# Reading the Cmr5 surface through a nanobody, swap by swap

The surface of Cmr5 that this binder covers is a patchwork: an acidic helix end, a proline-bearing loop beside it, and a neighbouring loop rich in small and greasy residues. Cmr5 is a subunit of the type III-B CRISPR effector complex, and the binder is a nanobody that meets it with loops CDR1, CDR2 and CDR3. All structures and rankings here are computed; none is measured.

Target, Cmr5 from an Acidobacteriota bacterium: MTSLTLAHRRDIDRSKESLVKAAETLLTEAQVTEIPAKEFGHSQLRNLIAVALETESPAVVLNFIRYQMGRAGRNKGWANVAVGSDKKLGDRFIEEIEKGEVARSLAALPSLSGDAMLRQLAQIELIRHFLGFASRYMKYLDLKRPPRDRGTEEGDRS
Binder, starting nanobody: QVQLQESGGGLVQAGGSLRLSCTASGRTSSLNVAGWFRQAPGKDREFVAAINRSGTSTDNAGSVKGRFTISRDNAKNTVYLQMNSLKPEDTAVYYCAAARFYRGRTAEYWDYWGQGTQVTVSS

The two are predicted to dock like this:
């Protein structure tokens, strides 16, 4: 029923450069190439993007990330901590959405300040862009892994 | 399937230096992080330092920051702990550890352990 206008989408487009930088910085600071590809790589981000595309609720996206961090076993890449840091990978994504560049980009959209429904639609759109940029950069980073650690191009839904 | 062997421990005067080595053997290709812990008599095992697989990032406990440096030589499957400005309170058995992921400093997150090497720092 309620939808983003072309003016809203133009405003969102102006945030994309900062979202690209935030996505690439997140993955670099998290040292994702140090995580075995089967535990975290492009396919894990594709799964998160699929969730983000199936909902208009940012809470559903955050819930999925938290689920991935809490799954059985201690060897899941979403819970990895970069050496020299104290943040889990999943918490870095949650922080960018709730308090970081996604949140700052949302707050900078002047036409949405008084409409909670439009804010939610804009927020999920910004999340989708952010995750897409992260996924593309992760695909690039996968080429930099040692050959034995590169992810398989099997297309599984892992 | 992974064995870790420490060496280089011994007796040293306060203010002195010592370098510990940890050589890994077996199926080491899946290891993402290596590090050092220490245990003084009557105390719990304490985190000292960690290094990522590529050797590009390190983490040091506050008590040893600026004095100890962790490094690695992947061609030799060896991790080093350079210990400078040693103090009597550094006296402990030093353990090499490794894991498939870095989950943090807590000993329970580390998958493989060496036998330990004694370091004694005299006044």
């Amino acid at each position: 029923m309620t939808s983003l206008t072309l003016a809203h989408r133009r405003d969102i487009d102006r945030s994309k450069e900062s979202l690209v930088k935030a996505a690439e910085t997140l993955l670099t600071e998290a040292q994702v190439t140090e995580i075995p590809a089967k535990e975290f790589g492009h396919s894990q981000l594709r799964n998160l993007i699929a969730v983000a595309l199936e909902t208009e609720s940012p809470a559903v996206v955050l819930n999925f990330i938290r689920y991935q961090m809490g799954r059985a076993g201690r060897n899941k890449g979403w819970a990895n901590v970069a050496v020299g840091s104290d943040k889990k990978l999943g918490d870095r994504f949650i922080e960018e959405i709730e308090k970081g560049e996604v949140a700052r980009s949302l707050a900078a959209l002047p036409s949405l300040s008084g409409d909670a429904m439009l804010r939610q639609l804009a927020q999920i759109e910004l999340i989708r862009h952010f995750l897409g940029f992260a996924s593309r950069y992760m695909k690039y980073l996968d080429l930099k892994r040692p050959p034995r650690d590169r992810g398989t191009e099997e297309g599984d839904r892992s | 399937q992974v064995q870790l062997q420490e060496s280089g421990g011994g007796l040293v005067q306060a203010g002195g230096s010592l370098r510990l080595s940890c050589t890994a053997s077996g199926r080491t290709s899946s290891l993402n992080v290596a590090g050092w812990f220490r245990q003084a008599p009557g105390k719990d095992r304490e985190f000292v330092a960690a290094i990522n697989r590529s050797g590009t990032s390190t983490d040091n406990a506050g008590s040893v920051k600026g004095r100890f440096t962790i490094s690695r030589d992947n061609a030799k499957n060896t991790v080093y702990l350079q210990m400078n400005s040693l103090k009597p309170e550094d006296t402990a058995v030093y353990y090499c550890a490794a894991a498939r992921f870095y989950r943090g400093r807590t000993a329970e997150y580390w998958d493989y352990w060496g036998q330990g090497t004694q370091v004694t720092v005299s006044s």

Numbering runs sequentially along each chain as shown. In the starting model, CDR2 sits over target Q31, E34 and V83: binder N52 and S57 hydrogen-bond to Q31, while S54 bonds to E34. In CDR3, binder Y102 pairs backbone to backbone with V81 and lies against V81, A82 and V83. Binder R100 sits near target K38, a meeting of like charges. Each mutant below is compared with the incumbent, the best design so far.

## 1. N32->G/R53->Y/F101->H

In the incumbent, N32 (CDR1) only grazes target E34. R53 (CDR2) bonds to E34 through its backbone, and F101 (CDR3) rests on P36, E39 and R74. With all three swaps, predicted affinity is about unchanged, and the incumbent stays.

The pose shifts. Y53 keeps the backbone bond and adds contact with P146 and R148, while H101 moves to K76 and N80, hydrogen-bonding to N80. The new polar contacts probably offset the lost phenylalanine packing.

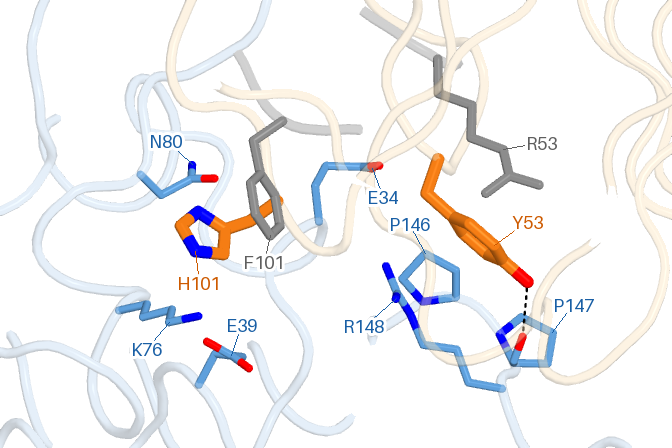
Close-up of R53->Y and F101->H, old side chains gray and new ones orange, with target residues including E34, E39, K76, N80 and P146 in blue. These views use one predicted model apiece and draw its polar contacts as dashes; the text counts only contacts that most of the models share.

## 2. N32->Y/F101->E/Y102->W

The same N32 and F101 change again, now joined by Y102, with its backbone bonds to N80 and V81 and its packing on V81, A82 and V83. This mutant ranks level with the incumbent, which is kept.

Y32 now covers E34 and P36 and hydrogen-bonds to D149. W102 still lies on the V81–V83 stretch, but trades its backbone bonds for one to the backbone of S85. E101 faces E39, and that repulsion between acids may cancel what the tyrosine adds.

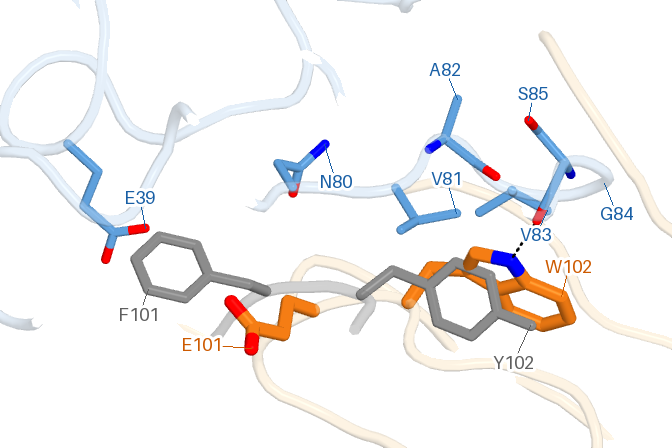
Close-up of F101->E and Y102->W beside target residues E39, V81, A82, V83 and S85.

## 3. F101->N/Y102->F

Here F101 gives up its place on P36, E39 and R74 for asparagine, and Y102 loses only its hydroxyl. Predicted binding is weaker, so the incumbent stands.

In a shifted pose, N101 merely skims E39, K76 and N80. F102 touches A82 and V83 but no longer makes the backbone bonds to N80 and V81. Asparagine is smaller and more polar than phenylalanine, which likely costs packing; the two swaps cannot be separated.

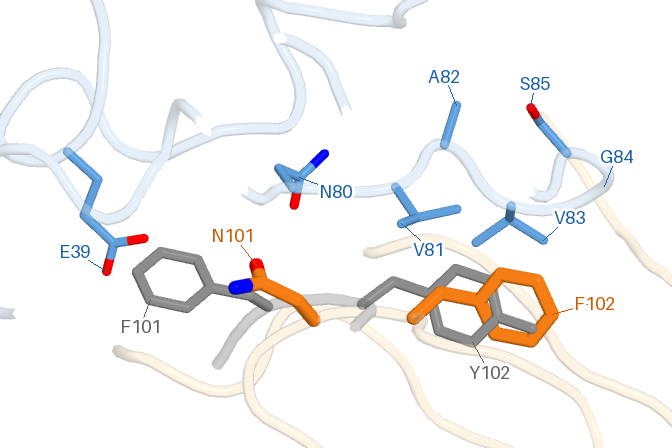
Close-up of F101->N and Y102->F near target residues E39, N80, V81, A82 and V83.

## 4. S30->R/N32->Y/E108->D

Neither S30 (CDR1) nor E108 (CDR3) holds a lasting contact with the target, and N32 still just grazes E34. Together the swaps are predicted to strengthen binding, and this mutant becomes the incumbent.

R30 and D108 remain without steady contacts. Y32, however, spreads over E34, I35 and P36 and hydrogen-bonds to D149. Its larger aromatic side chain plausibly helps, though the pose also shifts and no mutant isolates it. One blemish appears: binder R103 now sits near K76, positive against positive.

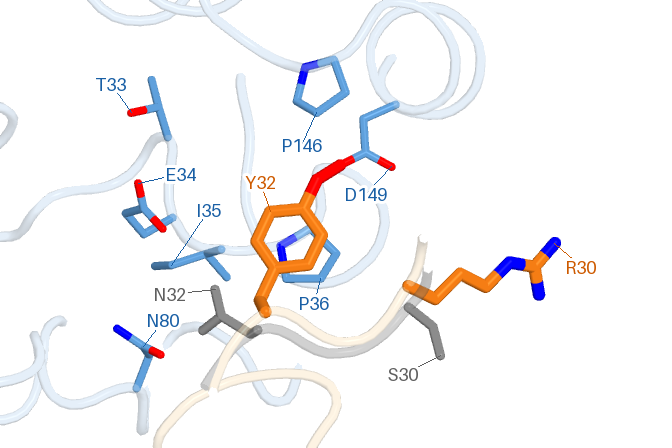
Close-up of S30->R and N32->Y with target residues E34, I35, P36 and D149.

## 5. S57->V/T58->V/Y102->T

S57 (CDR2) hydrogen-bonds to Q31 and touches V83, its neighbour T58 brushes V83 and G84, and Y102 holds the N80–V83 stretch. Predicted affinity decreases sharply, and the incumbent remains.

The model finds no placement it can trust, so there are no new contacts to interpret. Valine's side chain cannot hydrogen-bond to Q31, and threonine is much smaller than tyrosine; either loss, or both, may matter.

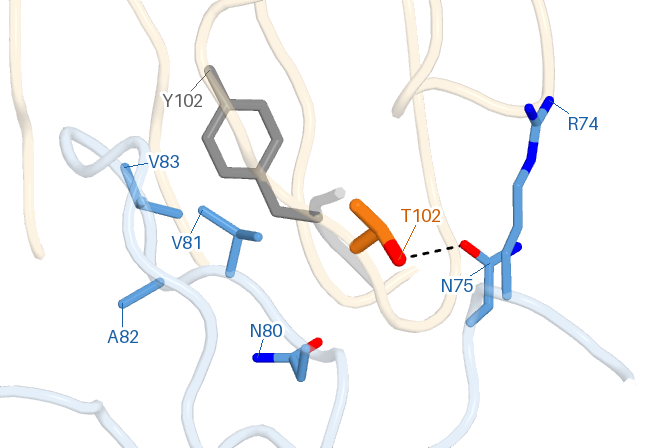
Close-up of Y102->T with target residues N80, V81, A82 and V83.

## 6. F101->L/R103->M

F101 now lies on E39, K76 and N80, and R103 is the arginine crowding K76. With both replaced, the mutant ranks better and takes over as the incumbent.

L101 keeps those three neighbours and adds G77. M103 lightly touches A79 and V81, while Y102 gives up A82. Removing a positive charge from beside K76 is a likely benefit, although the leucine arrives in the same step.

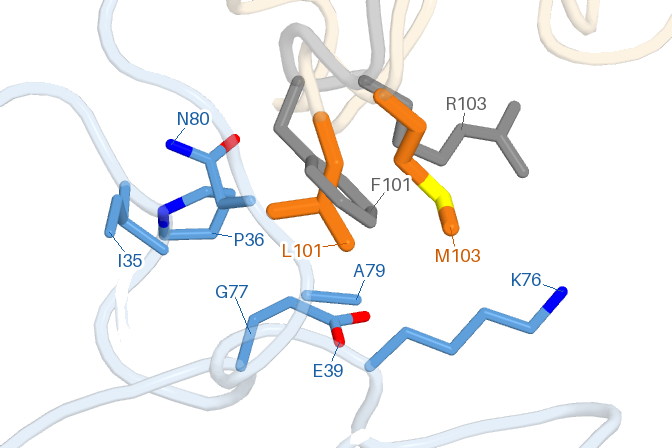
Close-up of F101->L and R103->M with target residues E39, K76, G77, A79 and N80.

## 7. R53->D/Y102->S

R53 has become a busy residue: a backbone bond and a salt bridge to E34, plus contact with P146. Y102 still pairs with V81 and bonds to N80. Exchanging both is predicted to weaken binding greatly, so the incumbent holds.

Again no dependable pose emerges. Aspartate would bring a negative charge towards E34 where a positive one sat, and serine removes most of the tyrosine's bulk. Both are plausible causes, and neither is isolated.

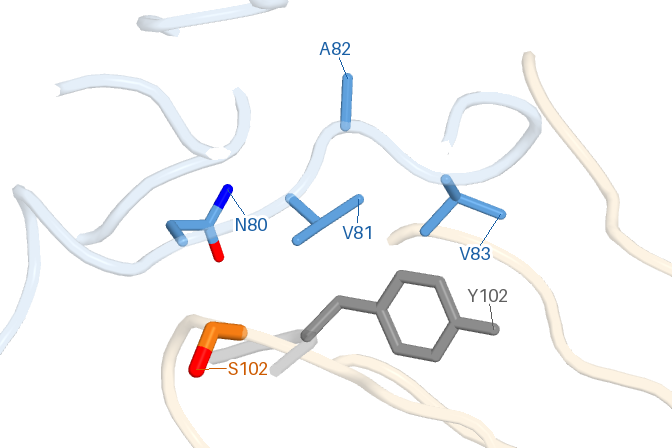
Y102->S laid onto the earlier design's pose, with target residues N80, V81, A82 and V83.

## 8. Y32->L/D59->L/L101->H

Y32 covers E34, I35 and P36; D59 (CDR2) just brushes V83 and G84; L101 lies on E39, K76, G77 and N80. The triple mutant ranks worse than the incumbent, which is retained.

L32 reaches only I35. L59 settles on G84, and H101 hydrogen-bonds to E39 while resting on N75 and K76. The pose shifts, and Y102 loses its backbone bond to N80. Leucine's smaller, non-aromatic side chain probably covers less of the proline loop than tyrosine did.

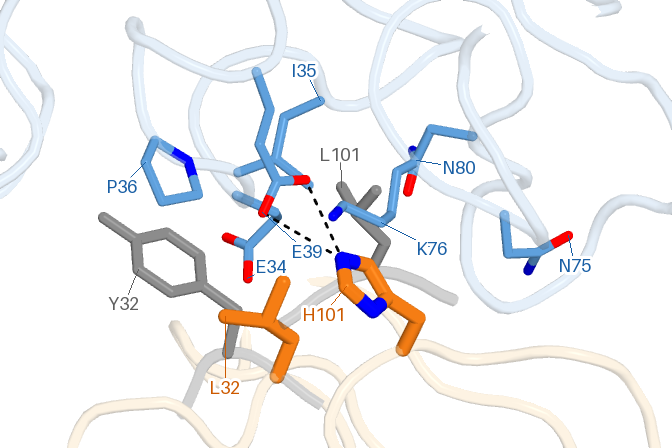
Close-up of Y32->L and L101->H with target residues I35, P36, E39, N75 and K76.

## 9. V33->Y/S57->Q/R100->K

V33 (CDR1) grazes V83, S57 bonds to Q31 and touches V83, and R100 (CDR3) now forms a salt bridge with E39. Predicted binding is essentially unchanged, and the incumbent stays.

Y33 hydrogen-bonds to the backbone of E34 and packs against E34 and V83. Q57 still contacts Q31 and V83 but without the hydrogen bond, and K100 stays against E39 without a modelled salt bridge. Gains at Y33 may balance the losses.

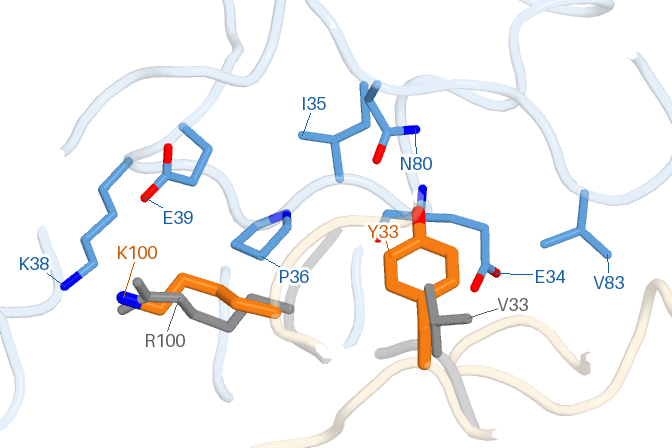
Close-up of V33->Y and R100->K with target residues E34, E39 and V83.

## 10. S29->N/R53->N/Y102->P

S29 (CDR1) has no steady contact, R53 pairs with E34 and touches P146, and Y102 keeps its backbone bonds to N80 and V81. Swapping all three leaves the mutant on a par with the incumbent, which is not replaced.

N53 retains only the backbone bond to E34. P102 keeps the backbone pairing with V81, loses the bond to N80 and touches I35. L101 also reaches I35, and M103 gains A79 and N80. This extra nonpolar contact may compensate for the missing salt bridge.

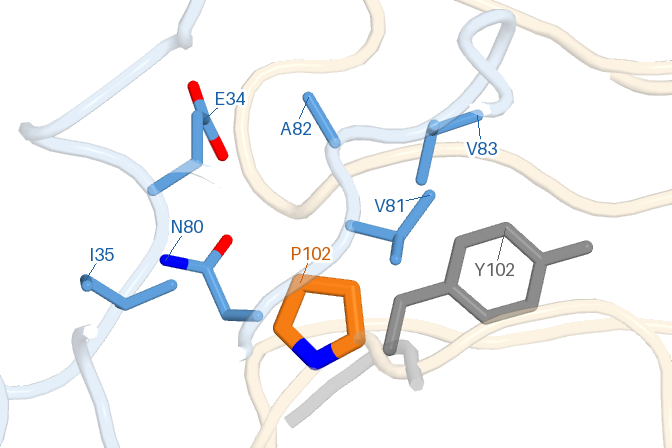
Close-up of Y102->P with target residues I35, N80, V81 and V83.

## 11. M103->L/A107->E/Y109->D

M103 lightly touches A79 and V81, while A107 and Y109, further along CDR3, hold no steady target contact. Predicted affinity increases, and the mutant becomes the incumbent.

L103 now packs properly against A79, a small nonpolar partner that suits a greasy side chain. E107 and D109 still make no steady contact, so the contacts cannot say whether they contribute.

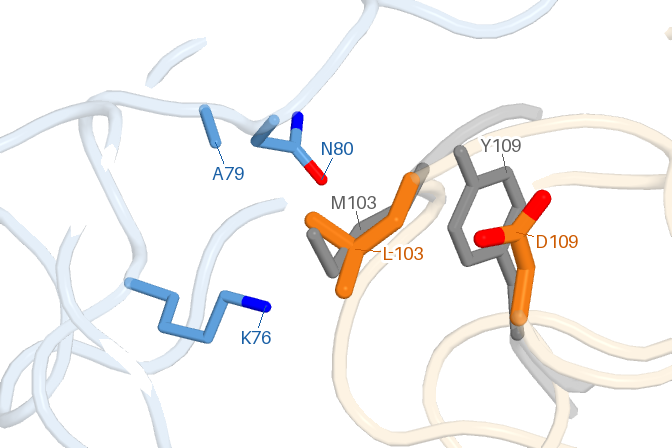
Close-up of M103->L and Y109->D with target residues K76, A79 and N80.

## 12. N52->K/S54->R/R100->Y

N52 (CDR2) bonds to Q31 and lies on E34 and V83, S54 bonds to E34 through both backbone and side chain, and R100 pairs with E39. The mutant ranks far worse; the incumbent stands.

New contacts are plentiful: K52 bonds to the backbone of V81, R54 forms a salt bridge with D149, and Y100 rests on P36 and E39. Yet the pose shifts, and R53 loses its backbone bond to E34. Y100 also lacks the charge to pair with E39, a probable part of the cost.

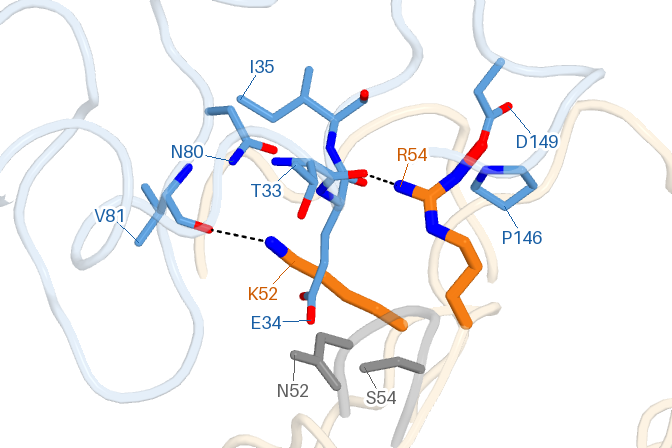
Close-up of N52->K and S54->R with target residues T33, E34, V81, P146 and D149.

## 13. N52->F/D59->S/Y102->F

N52 brings its Q31 bond, D59 its faint touch on V83 and G84, and Y102 its hold on N80, V81 and V83. Predicted binding is much weaker with these swaps, and the incumbent is kept.

F102 preserves both backbone bonds and even adds A82, so the contacts at 102 do not explain the drop. F52 still covers E34 and V83, but its side chain cannot hydrogen-bond to Q31, a likely loss.

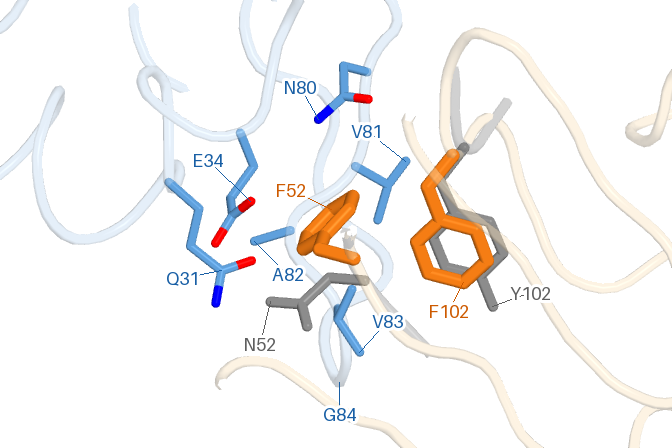
Close-up of N52->F and Y102->F with target residues Q31, E34, V81, A82 and V83.

## 14. N52->Q/S57->M/D59->Y

This time N52 receives its closest longer relative, S57 loses its hydroxyl, and D59 becomes aromatic. The combination is predicted to weaken binding severely, leaving the incumbent in place.

Q52 reproduces every N52 contact: Q31, E34 and V83. M57 keeps V83 but cannot hydrogen-bond to Q31, which may hurt. Y59 lies on G84. In the shifted pose, Y32 leaves P36 and D149 for N80, and R100 comes close to R74, like charge to like.

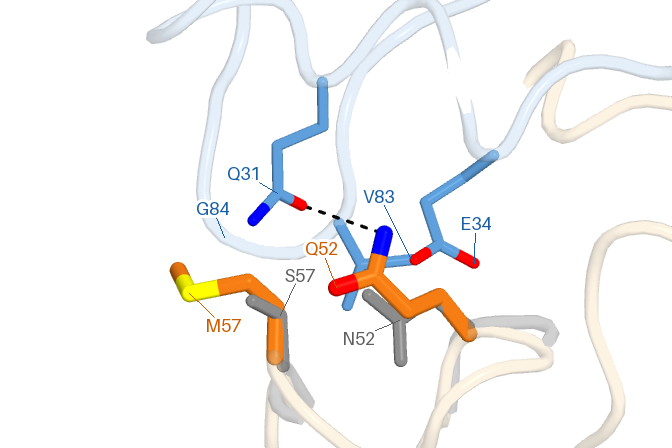
Close-up of N52->Q and S57->M with target residues Q31, E34 and V83.

## 15. R53->I/T58->V/Y102->L

R53 contributes its salt bridge and backbone bond to E34, a side-chain bond to the backbone of T33, and contact with P146. T58 only brushes V83 and G84, and Y102 holds its usual place. The mutant ranks worse, so the incumbent persists.

V58 and L102 repeat the old contacts, while I53 keeps only packing on E34. Isoleucine's lack of charge is a natural suspect, but N53 also lacked it in a mutant that came out level, so the reason stays open.

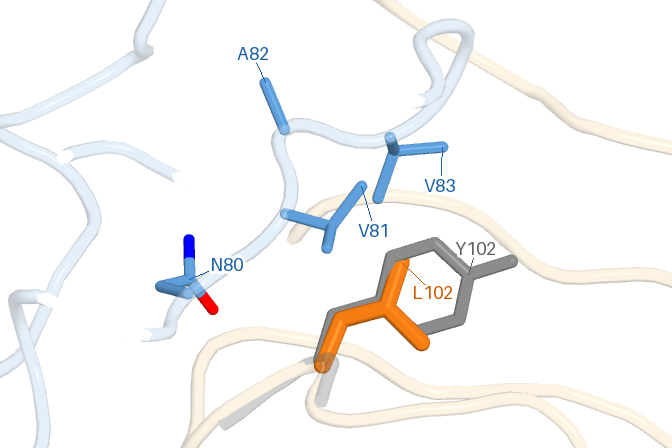
Close-up of Y102->L with target residues N80, V81, A82 and V83.

## 16. Y32->L/S54->T

Y32 rests on I35 and P36 and bonds to D149; S54 bonds twice to E34. Predicted affinity decreases when both change, and the incumbent stays.

L32 touches E34 and I35 but cannot hydrogen-bond to D149, probably one cost. T54 keeps its side-chain bond to E34 and loses the backbone one. The pose shifts, and N52 no longer bonds to Q31.

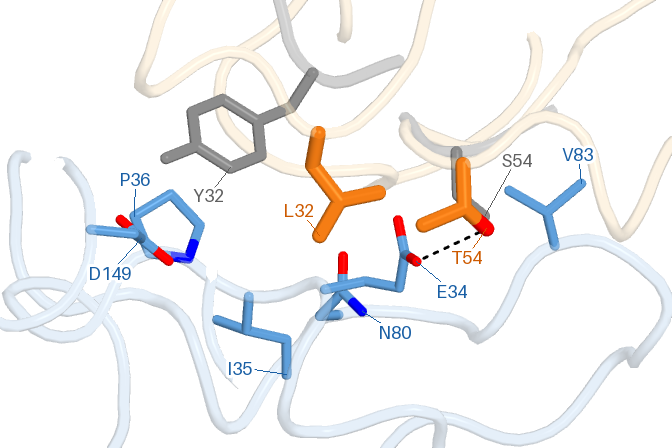
Close-up of Y32->L and S54->T with target residues E34, I35, P36 and D149.

## 17. Y32->N/Y102->R

The same Y32 contacts are at stake, together with Y102's packing on V81 and V83. Predicted binding is weaker, and the incumbent is retained.

N32 touches only P36, consistent with its smaller size. R102 keeps both backbone bonds and V81 but leaves V83. Nearby, R53 loses its salt bridge with E34, so the damage is not confined to the swapped positions.

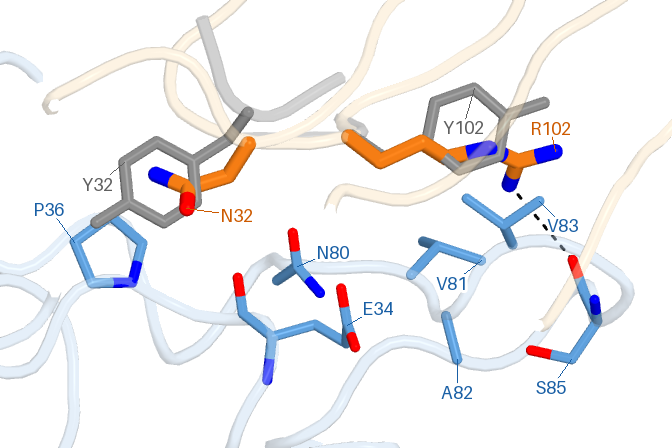
Close-up of Y32->N and Y102->R with target residues P36, N80, V81 and V83.

## 18. N52->Q/S54->T/D59->M

N52's bond to Q31, S54's paired bonds to E34 and D59's light touch on V83 and G84 all come into play. The mutant ranks far below the incumbent, which remains.

Q52 bonds to E34 instead of Q31, T54 keeps only its side-chain bond, and M59 packs on G84 and S85. Y32 leaves P36 and D149. The lost polar bonds probably matter more than the added methionine contact.

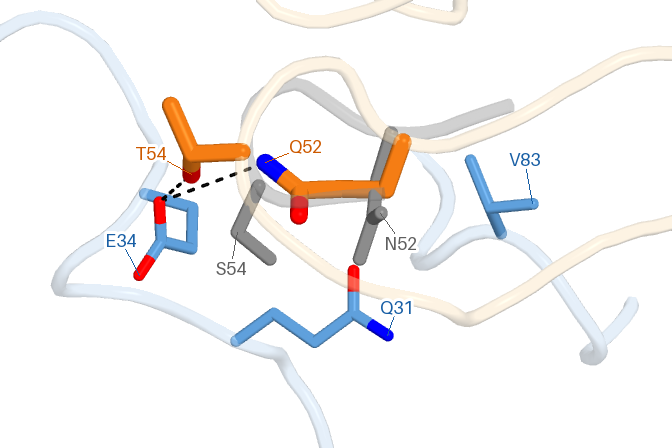
Close-up of N52->Q and S54->T with target residues Q31, E34 and V83.

## What this surface wants

The best design is the mutant from trial 11, predicted to bind far more strongly than the start.

Final nanobody: QVQLQESGGGLVQAGGSLRLSCTASGRTSRLYVAGWFRQAPGKDREFVAAINRSGTSTDNAGSVKGRFTISRDNAKNTVYLQMNSLKPEDTAVYYCAAARLYLGRTEDDWDYWGQGTQVTVSS

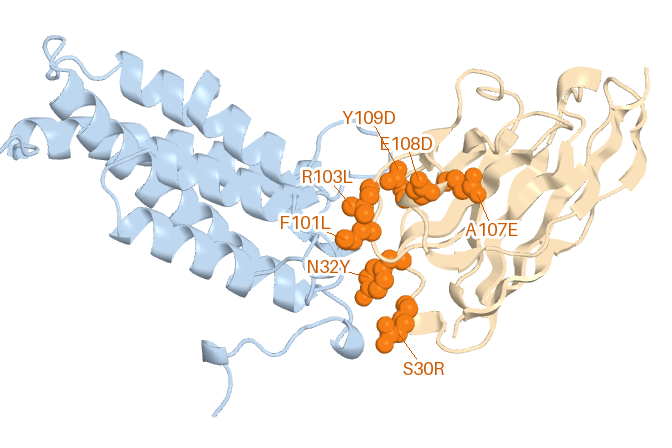
The whole final complex, target pale blue and binder pale orange, with the side chains that differ from the start as orange spheres.

The predictions favor a compact, polar CDR2. N52 beside Q31, E34 and V83 tolerates no swap tried, glutamine included, and S54 beside E34 fares no better, though both always change in company. At 57, a side chain that can hydrogen-bond looks safer than valine or methionine. At 53, arginine suits acidic E34; asparagine and tyrosine appear in level mutants, while aspartate is best avoided. No swap at D59 helps.

In CDR1, tyrosine at 32 suits I35, P36 and D149; replacing it with leucine or asparagine goes with weaker predictions. In CDR3, keep a positive charge at 100 opposite E39, a leucine at 101 over K76, G77 and N80, and a greasy residue at 103 near A79, not an arginine facing K76. Tyrosine at 102 remains the favored choice along N80 to V83: tryptophan and proline only match it in mixed mutants, and the mutants with small, polar threonine or serine there lose any confident pose. Since nearly every lesson comes from combined swaps, each is a lead to test singly.